Researcher: The target is bacterial dihydropteroate synthase, possibly just one domain: MTRTKIMGILNVTPDSFSDGGKYNTVESAVQRAEEMIAEGVDIIDIGGISTRPGYEEITVDEEMQRVIPVVKALTKLDVKLSVDTYRSEVAEAVMDLGVEMINDQWAGIYDERIFDVVAKYHGEIVFDA

The starting design is a 69-residue minibinder: QELFDLDVAYVRDANNYLEPVVAYQGTYPGASIEIKEDTDDYVRVEITYKDDDGETVTVDQTVPKRPPR

Where does it sit?

Modeller: Its first strand pairs with target Ile125 and Phe127, and its second with target Lys5, Met7 and Ile9. Its third lies against target Thr4 and Ile6 and reaches Glu39 on a target helix. All structures and binding effects here are computed estimates, untested by experiment.

Researcher: The first round is p.Tyr10Trp, where the binder's tyrosine makes a backbone hydrogen bond with target Phe127. Does the swap weaken predicted binding?

Modeller: It strengthens it, in fact, so Trp10 enters the working design. The backbone bond remains, and binder Tyr24 now touches target Ile6. Tryptophan itself adds no contact that explains the gain.

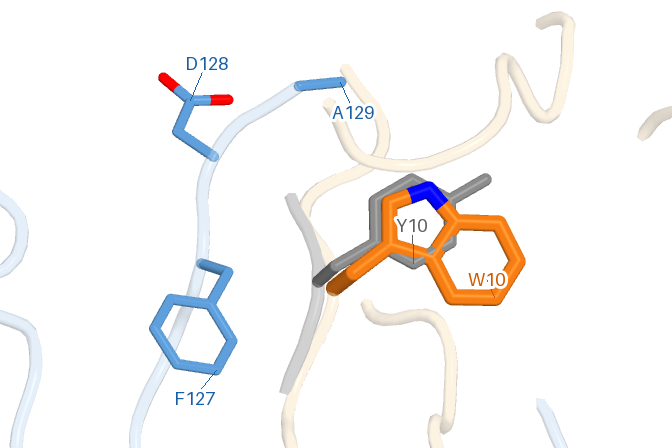
The p.Tyr10Trp swap, with the old side chain gray, the new one orange, and target Phe127, Asp128 and Ala129 blue. Dashes in these pictures mark polar contacts in a single prediction; some don't hold up in repeat predictions, and the text doesn't count them.

Researcher: In that design, Glu19 on the second strand forms a salt bridge with target Arg3. Is p.Glu19Gln expected to bind worse?

Modeller: No, about equally, and Glu19 stays. The neutral glutamine rests against target Thr2 instead, suggesting that the salt bridge is dispensable.

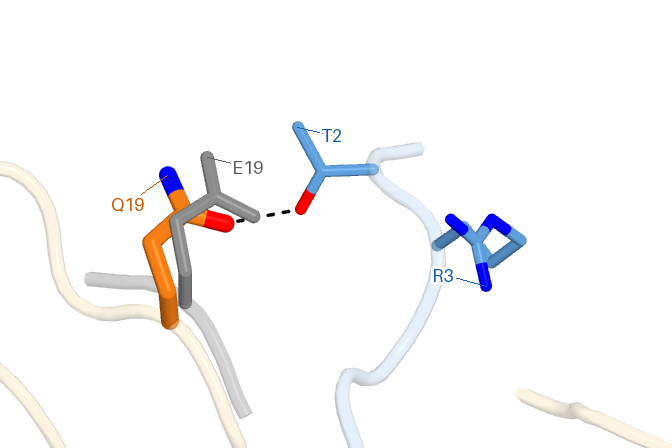
The p.Glu19Gln swap beside target Thr2 and Arg3.

Researcher: Binder Val11, on the first strand, sits against target Met101 and Glu124. Good or bad for binding: p.Val11Lys?

Modeller: Very bad, the predictions say. Lysine forms a salt bridge with target Glu124 and touches Val126, but leaves Met101 and approaches target Lys80. Repulsion between the lysines may outweigh the new bridge.

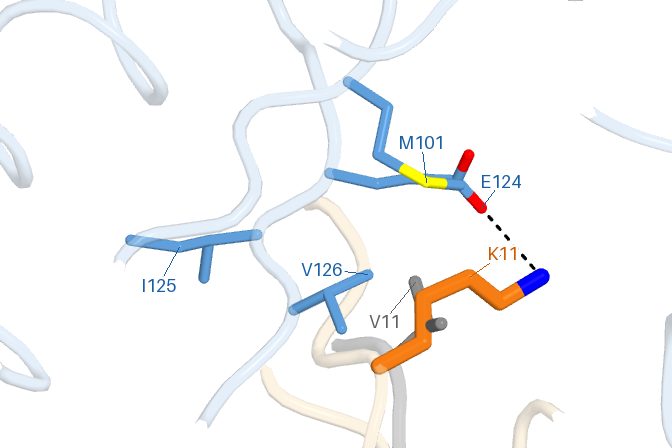
The p.Val11Lys swap among target Met101, Glu124, Ile125 and Val126.

Researcher: Binder Ile33, on the third strand, touches target Ile6 and Gly40 and bonds to the backbone of Glu39. What is the expected outcome of p.Ile33Gly?

Modeller: Probably much weaker binding. Glycine bonds to the backbone of target Thr4 instead, and binder Ile35 loses target Ile6. Removing the side chain likely loosens the strand and lets the interface rearrange.

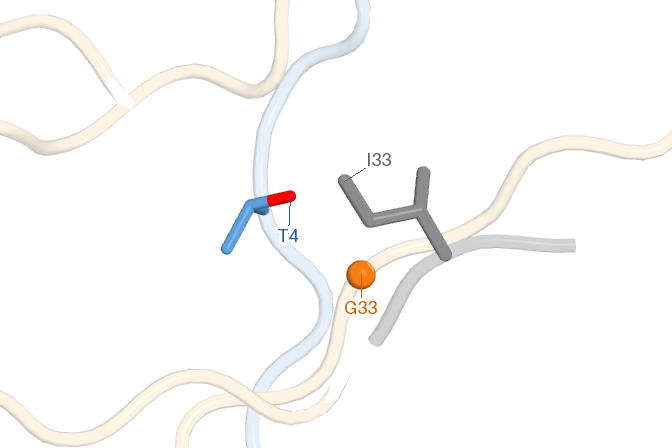
The p.Ile33Gly swap near target Thr4, with the old binder laid onto the new pose.

Researcher: Binder Tyr24, on the second strand, contacts target Ile6 and Val41 and pairs with the backbone of Met7 and Ile9. Is p.Tyr24Phe likely to harm binding?

Modeller: Yes, it is predicted to. Phenylalanine keeps the backbone bonds but loses both packing contacts, so the hydroxyl may help position the ring.

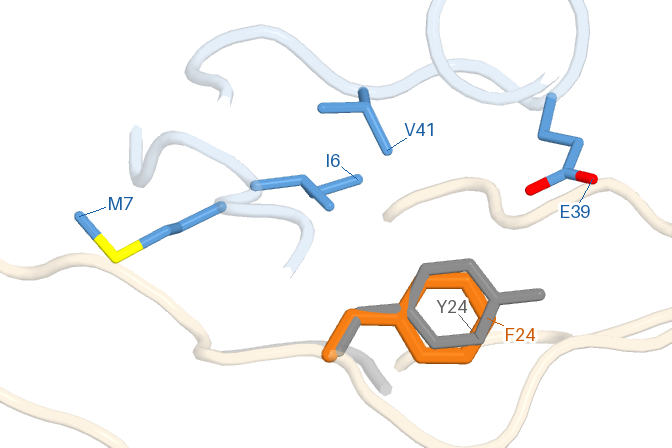
The p.Tyr24Phe swap with target Ile6, Met7, Glu39 and Val41.

Researcher: On the same strand, binder Val22 makes backbone bonds with target Lys5 and Met7. Can p.Val22Lys out-bind the working design?

Modeller: No, its predicted binding falls far short. Those bonds survive, but the binder shifts on the target. A long, charged side chain probably fits here less well than compact, strand-favoring valine.

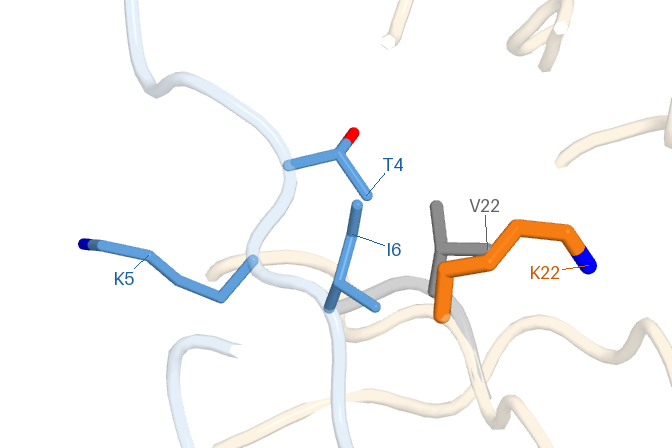
The p.Val22Lys swap beside target Thr4, Lys5 and Ile6.

Researcher: Ala14, in a binder loop, leans on target His122. Does p.Ala14Pro make a weaker binder?

Modeller: Not weaker, just about equivalent as modelled, so alanine stays. Proline touches target His122 and Gly123, while binder Asp13 loses target Glu124. The gain and loss may cancel.

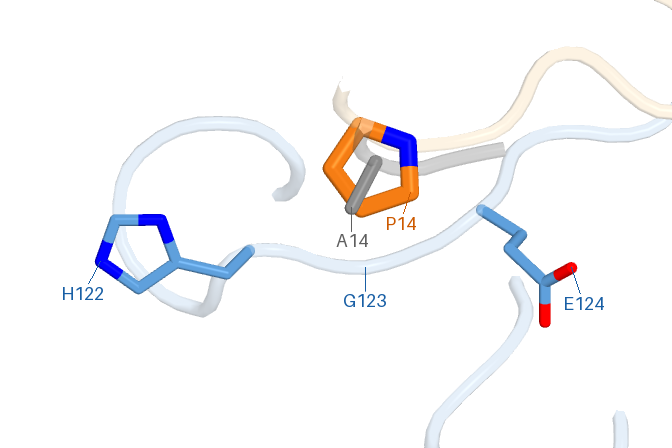
The p.Ala14Pro swap near target His122, Gly123 and Glu124.

Researcher: Binder Asp13, on the first strand, lies against target Glu124. Is p.Asp13Asn predicted to bind worse?

Modeller: No, much the same, and it is not kept. Similarly sized asparagine preserves the contact. Removing a negative charge might help, but binder Glu19 now approaches target Glu124, perhaps offsetting any relief.

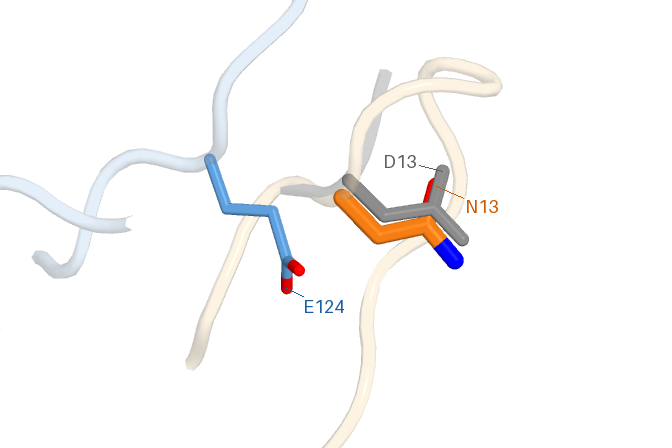
The p.Asp13Asn swap beside target Glu124.

Researcher: Back to binder Ile33, which contacts target Ile6, Glu39 and Gly40. Good or bad: p.Ile33Leu?

Modeller: Neither, by prediction, so isoleucine remains. Leucine keeps the backbone bond to target Glu39 without the Ile6 and Gly40 packing. Aliphatic bulk of about this size may matter more than those particular contacts.

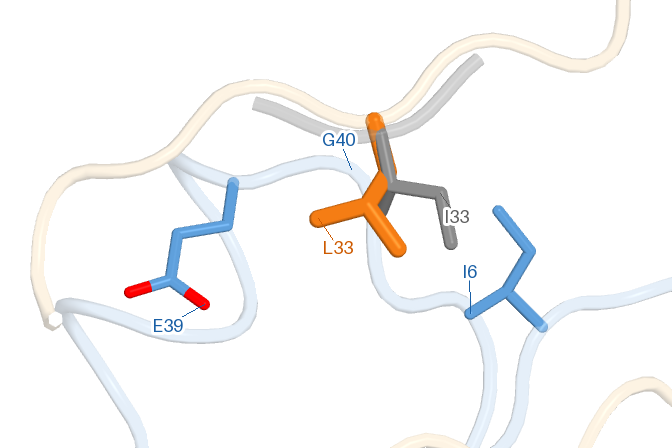
The p.Ile33Leu swap with target Ile6, Glu39 and Gly40.

Researcher: Starting from that same isoleucine and its contacts, what is expected of p.Ile33Trp?

Modeller: Probably diminished binding. Tryptophan retains the backbone bond and lies against target Glu39 rather than Ile6 and Gly40. Since leucine is tolerated, the ring may simply be too large.

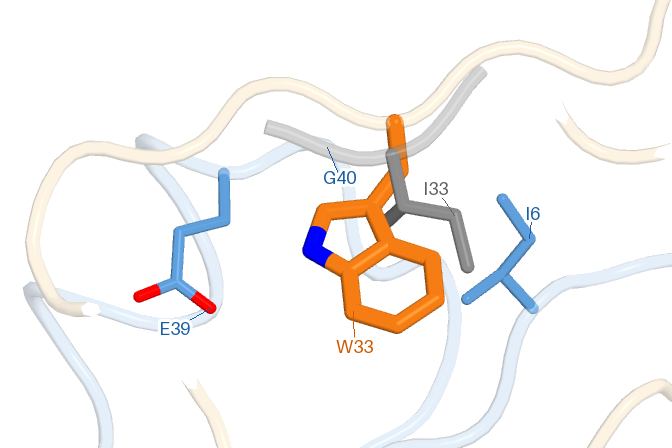
The p.Ile33Trp swap with target Ile6, Glu39 and Gly40.

Researcher: Pro29, in a binder loop, only grazes Arg32, Glu35 and Glu39 on the target helix. Is p.Pro29Asn likely to be harmful?

Modeller: No, it is predicted to be neutral, and proline stays. Asparagine finds no lasting target contact, so this side chain probably contributes little.

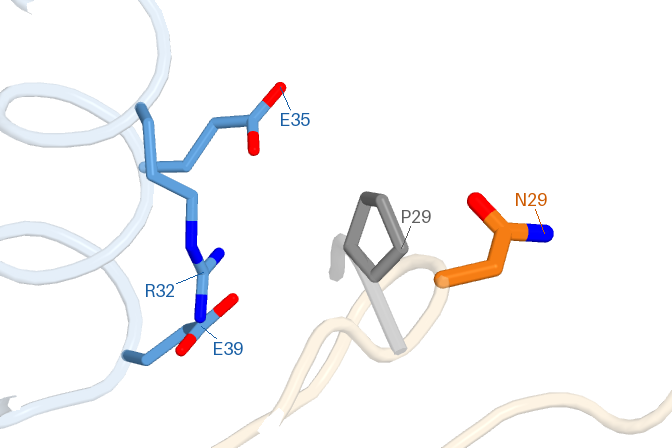
The p.Pro29Asn swap near target Arg32, Glu35 and Glu39.

Researcher: Binder Val11 still rests against target Met101 and Glu124. Can p.Val11Asn out-bind the working design?

Modeller: Yes, it is predicted to, and Asn11 joins Trp10 in the working design. Asparagine touches target Met101 and Val126 and hydrogen-bonds to Glu124 and the Ile125 backbone. Binder Val43 also gains target Thr4, and binder Arg69 gains target Asp128. A short, neutral amide seems to satisfy these polar partners without bringing lysine's charge near target Lys80.

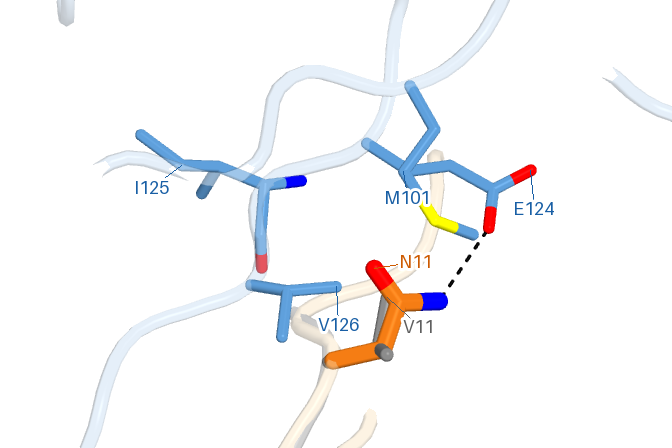
The p.Val11Asn swap among target Met101, Glu124, Ile125 and Val126.

Researcher: Binder Tyr24 now hydrogen-bonds to target Glu39, touches Val41 and pairs with Met7 and Ile9. Does p.Tyr24Phe weaken this design?

Modeller: Yes, it gives a weaker predicted binder. Only the backbone bond to target Met7 remains. Phenylalanine has no hydroxyl to offer target Glu39, which again suggests that this group helps seat the ring.

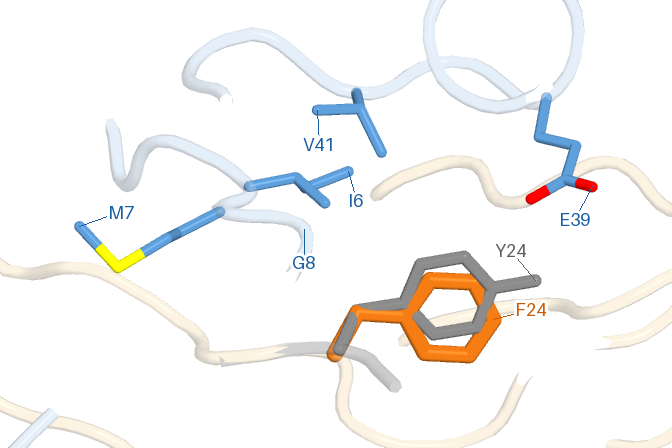
The p.Tyr24Phe swap with target Ile6, Met7, Gly8, Glu39 and Val41.

Researcher: Binder Ala14 now just brushes target His122, Gly123 and Glu124. Is p.Ala14Pro worse than the working design in this round?

Modeller: Yes, predicted binding is worse. Proline touches target His122, but binder Ala23 loses target Ile9 and binder Arg69 loses target Asp128. Proline's rigidity, tolerated earlier, may be harder to accommodate alongside binder Asn11.

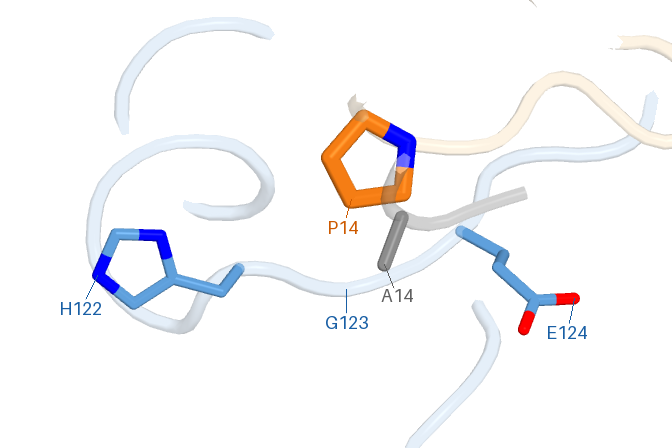
The p.Ala14Pro swap beside target His122, Gly123 and Glu124.

Researcher: Gly30, in a binder loop, hydrogen-bonds through its backbone to target Glu39. Good or bad: p.Gly30Tyr?

Modeller: Bad, by a wide predicted margin. Tyrosine makes no stable target contact, and although binder Ala31 now touches target Glu39, binder Asn11 loses target Met101. The loop may need a backbone shape that glycine adopts more easily.

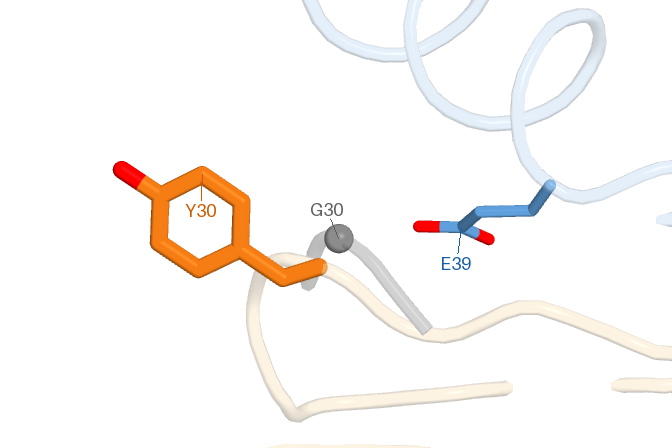
The p.Gly30Tyr swap near target Glu39.

Researcher: Asn15, in a binder loop, has no persistent contact with the target. What is the expected outcome of p.Asn15Ser?

Modeller: Probably greatly diminished binding. Serine makes no lasting contact either, and binder Asn11 loses target Met101. The contacts hardly explain so large a drop, though asparagine might support the loop's shape.

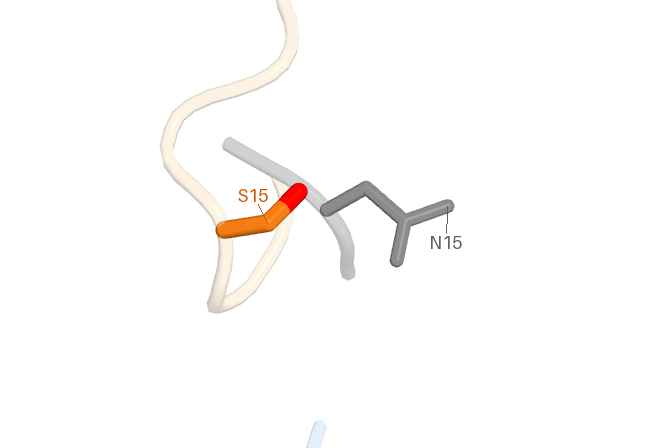
The p.Asn15Ser swap, with no target residue close enough to draw.

Researcher: Which design is best overall?

Modeller: The one carrying p.Tyr10Trp and p.Val11Asn. It is predicted to bind better than the start, with a confidently modelled interface: QELFDLDVAWNRDANNYLEPVVAYQGTYPGASIEIKEDTDDYVRVEITYKDDDGETVTVDQTVPKRPPR

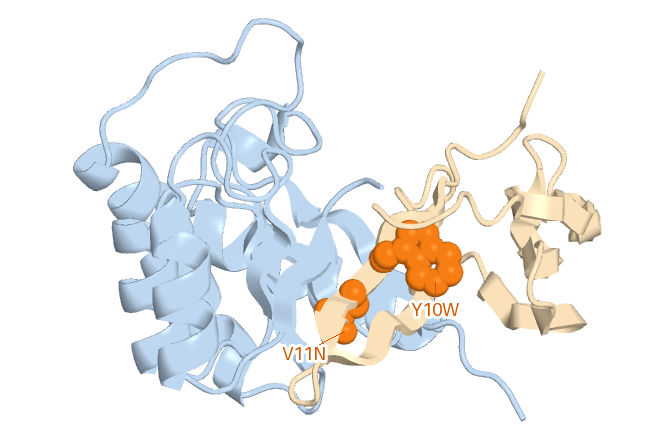
The final complex, with the target pale blue, the binder pale orange, and binder Trp10 and Asn11 as orange spheres.

Researcher: What does this target want from a binder?

Modeller: The predictions favor backbone pairing along two target strands: binder Arg12 with target Ile125, and binder Pro20, Val22 and Tyr24 with target Lys5, Met7 and Ile9. Binder Ile33, Ile35 and Asp38 cover target Thr4 and Ile6.

Among the binder's side chains, they favor tryptophan at 10, a neutral amide at 11 to hydrogen-bond with target Glu124 and Ile125, compact valine at 22, tyrosine with its hydroxyl at 24, and a medium aliphatic residue at 33. Binder positions 13, 19 and 29 tolerate the amides tried.

They disfavor lysine at binder positions 11 and 22, glycine or tryptophan at 33, and proline at 14 once Asn11 is present. They also favor keeping Gly30 and Asn15 in the binder's loops, where even a residue with no lasting target contact can matter.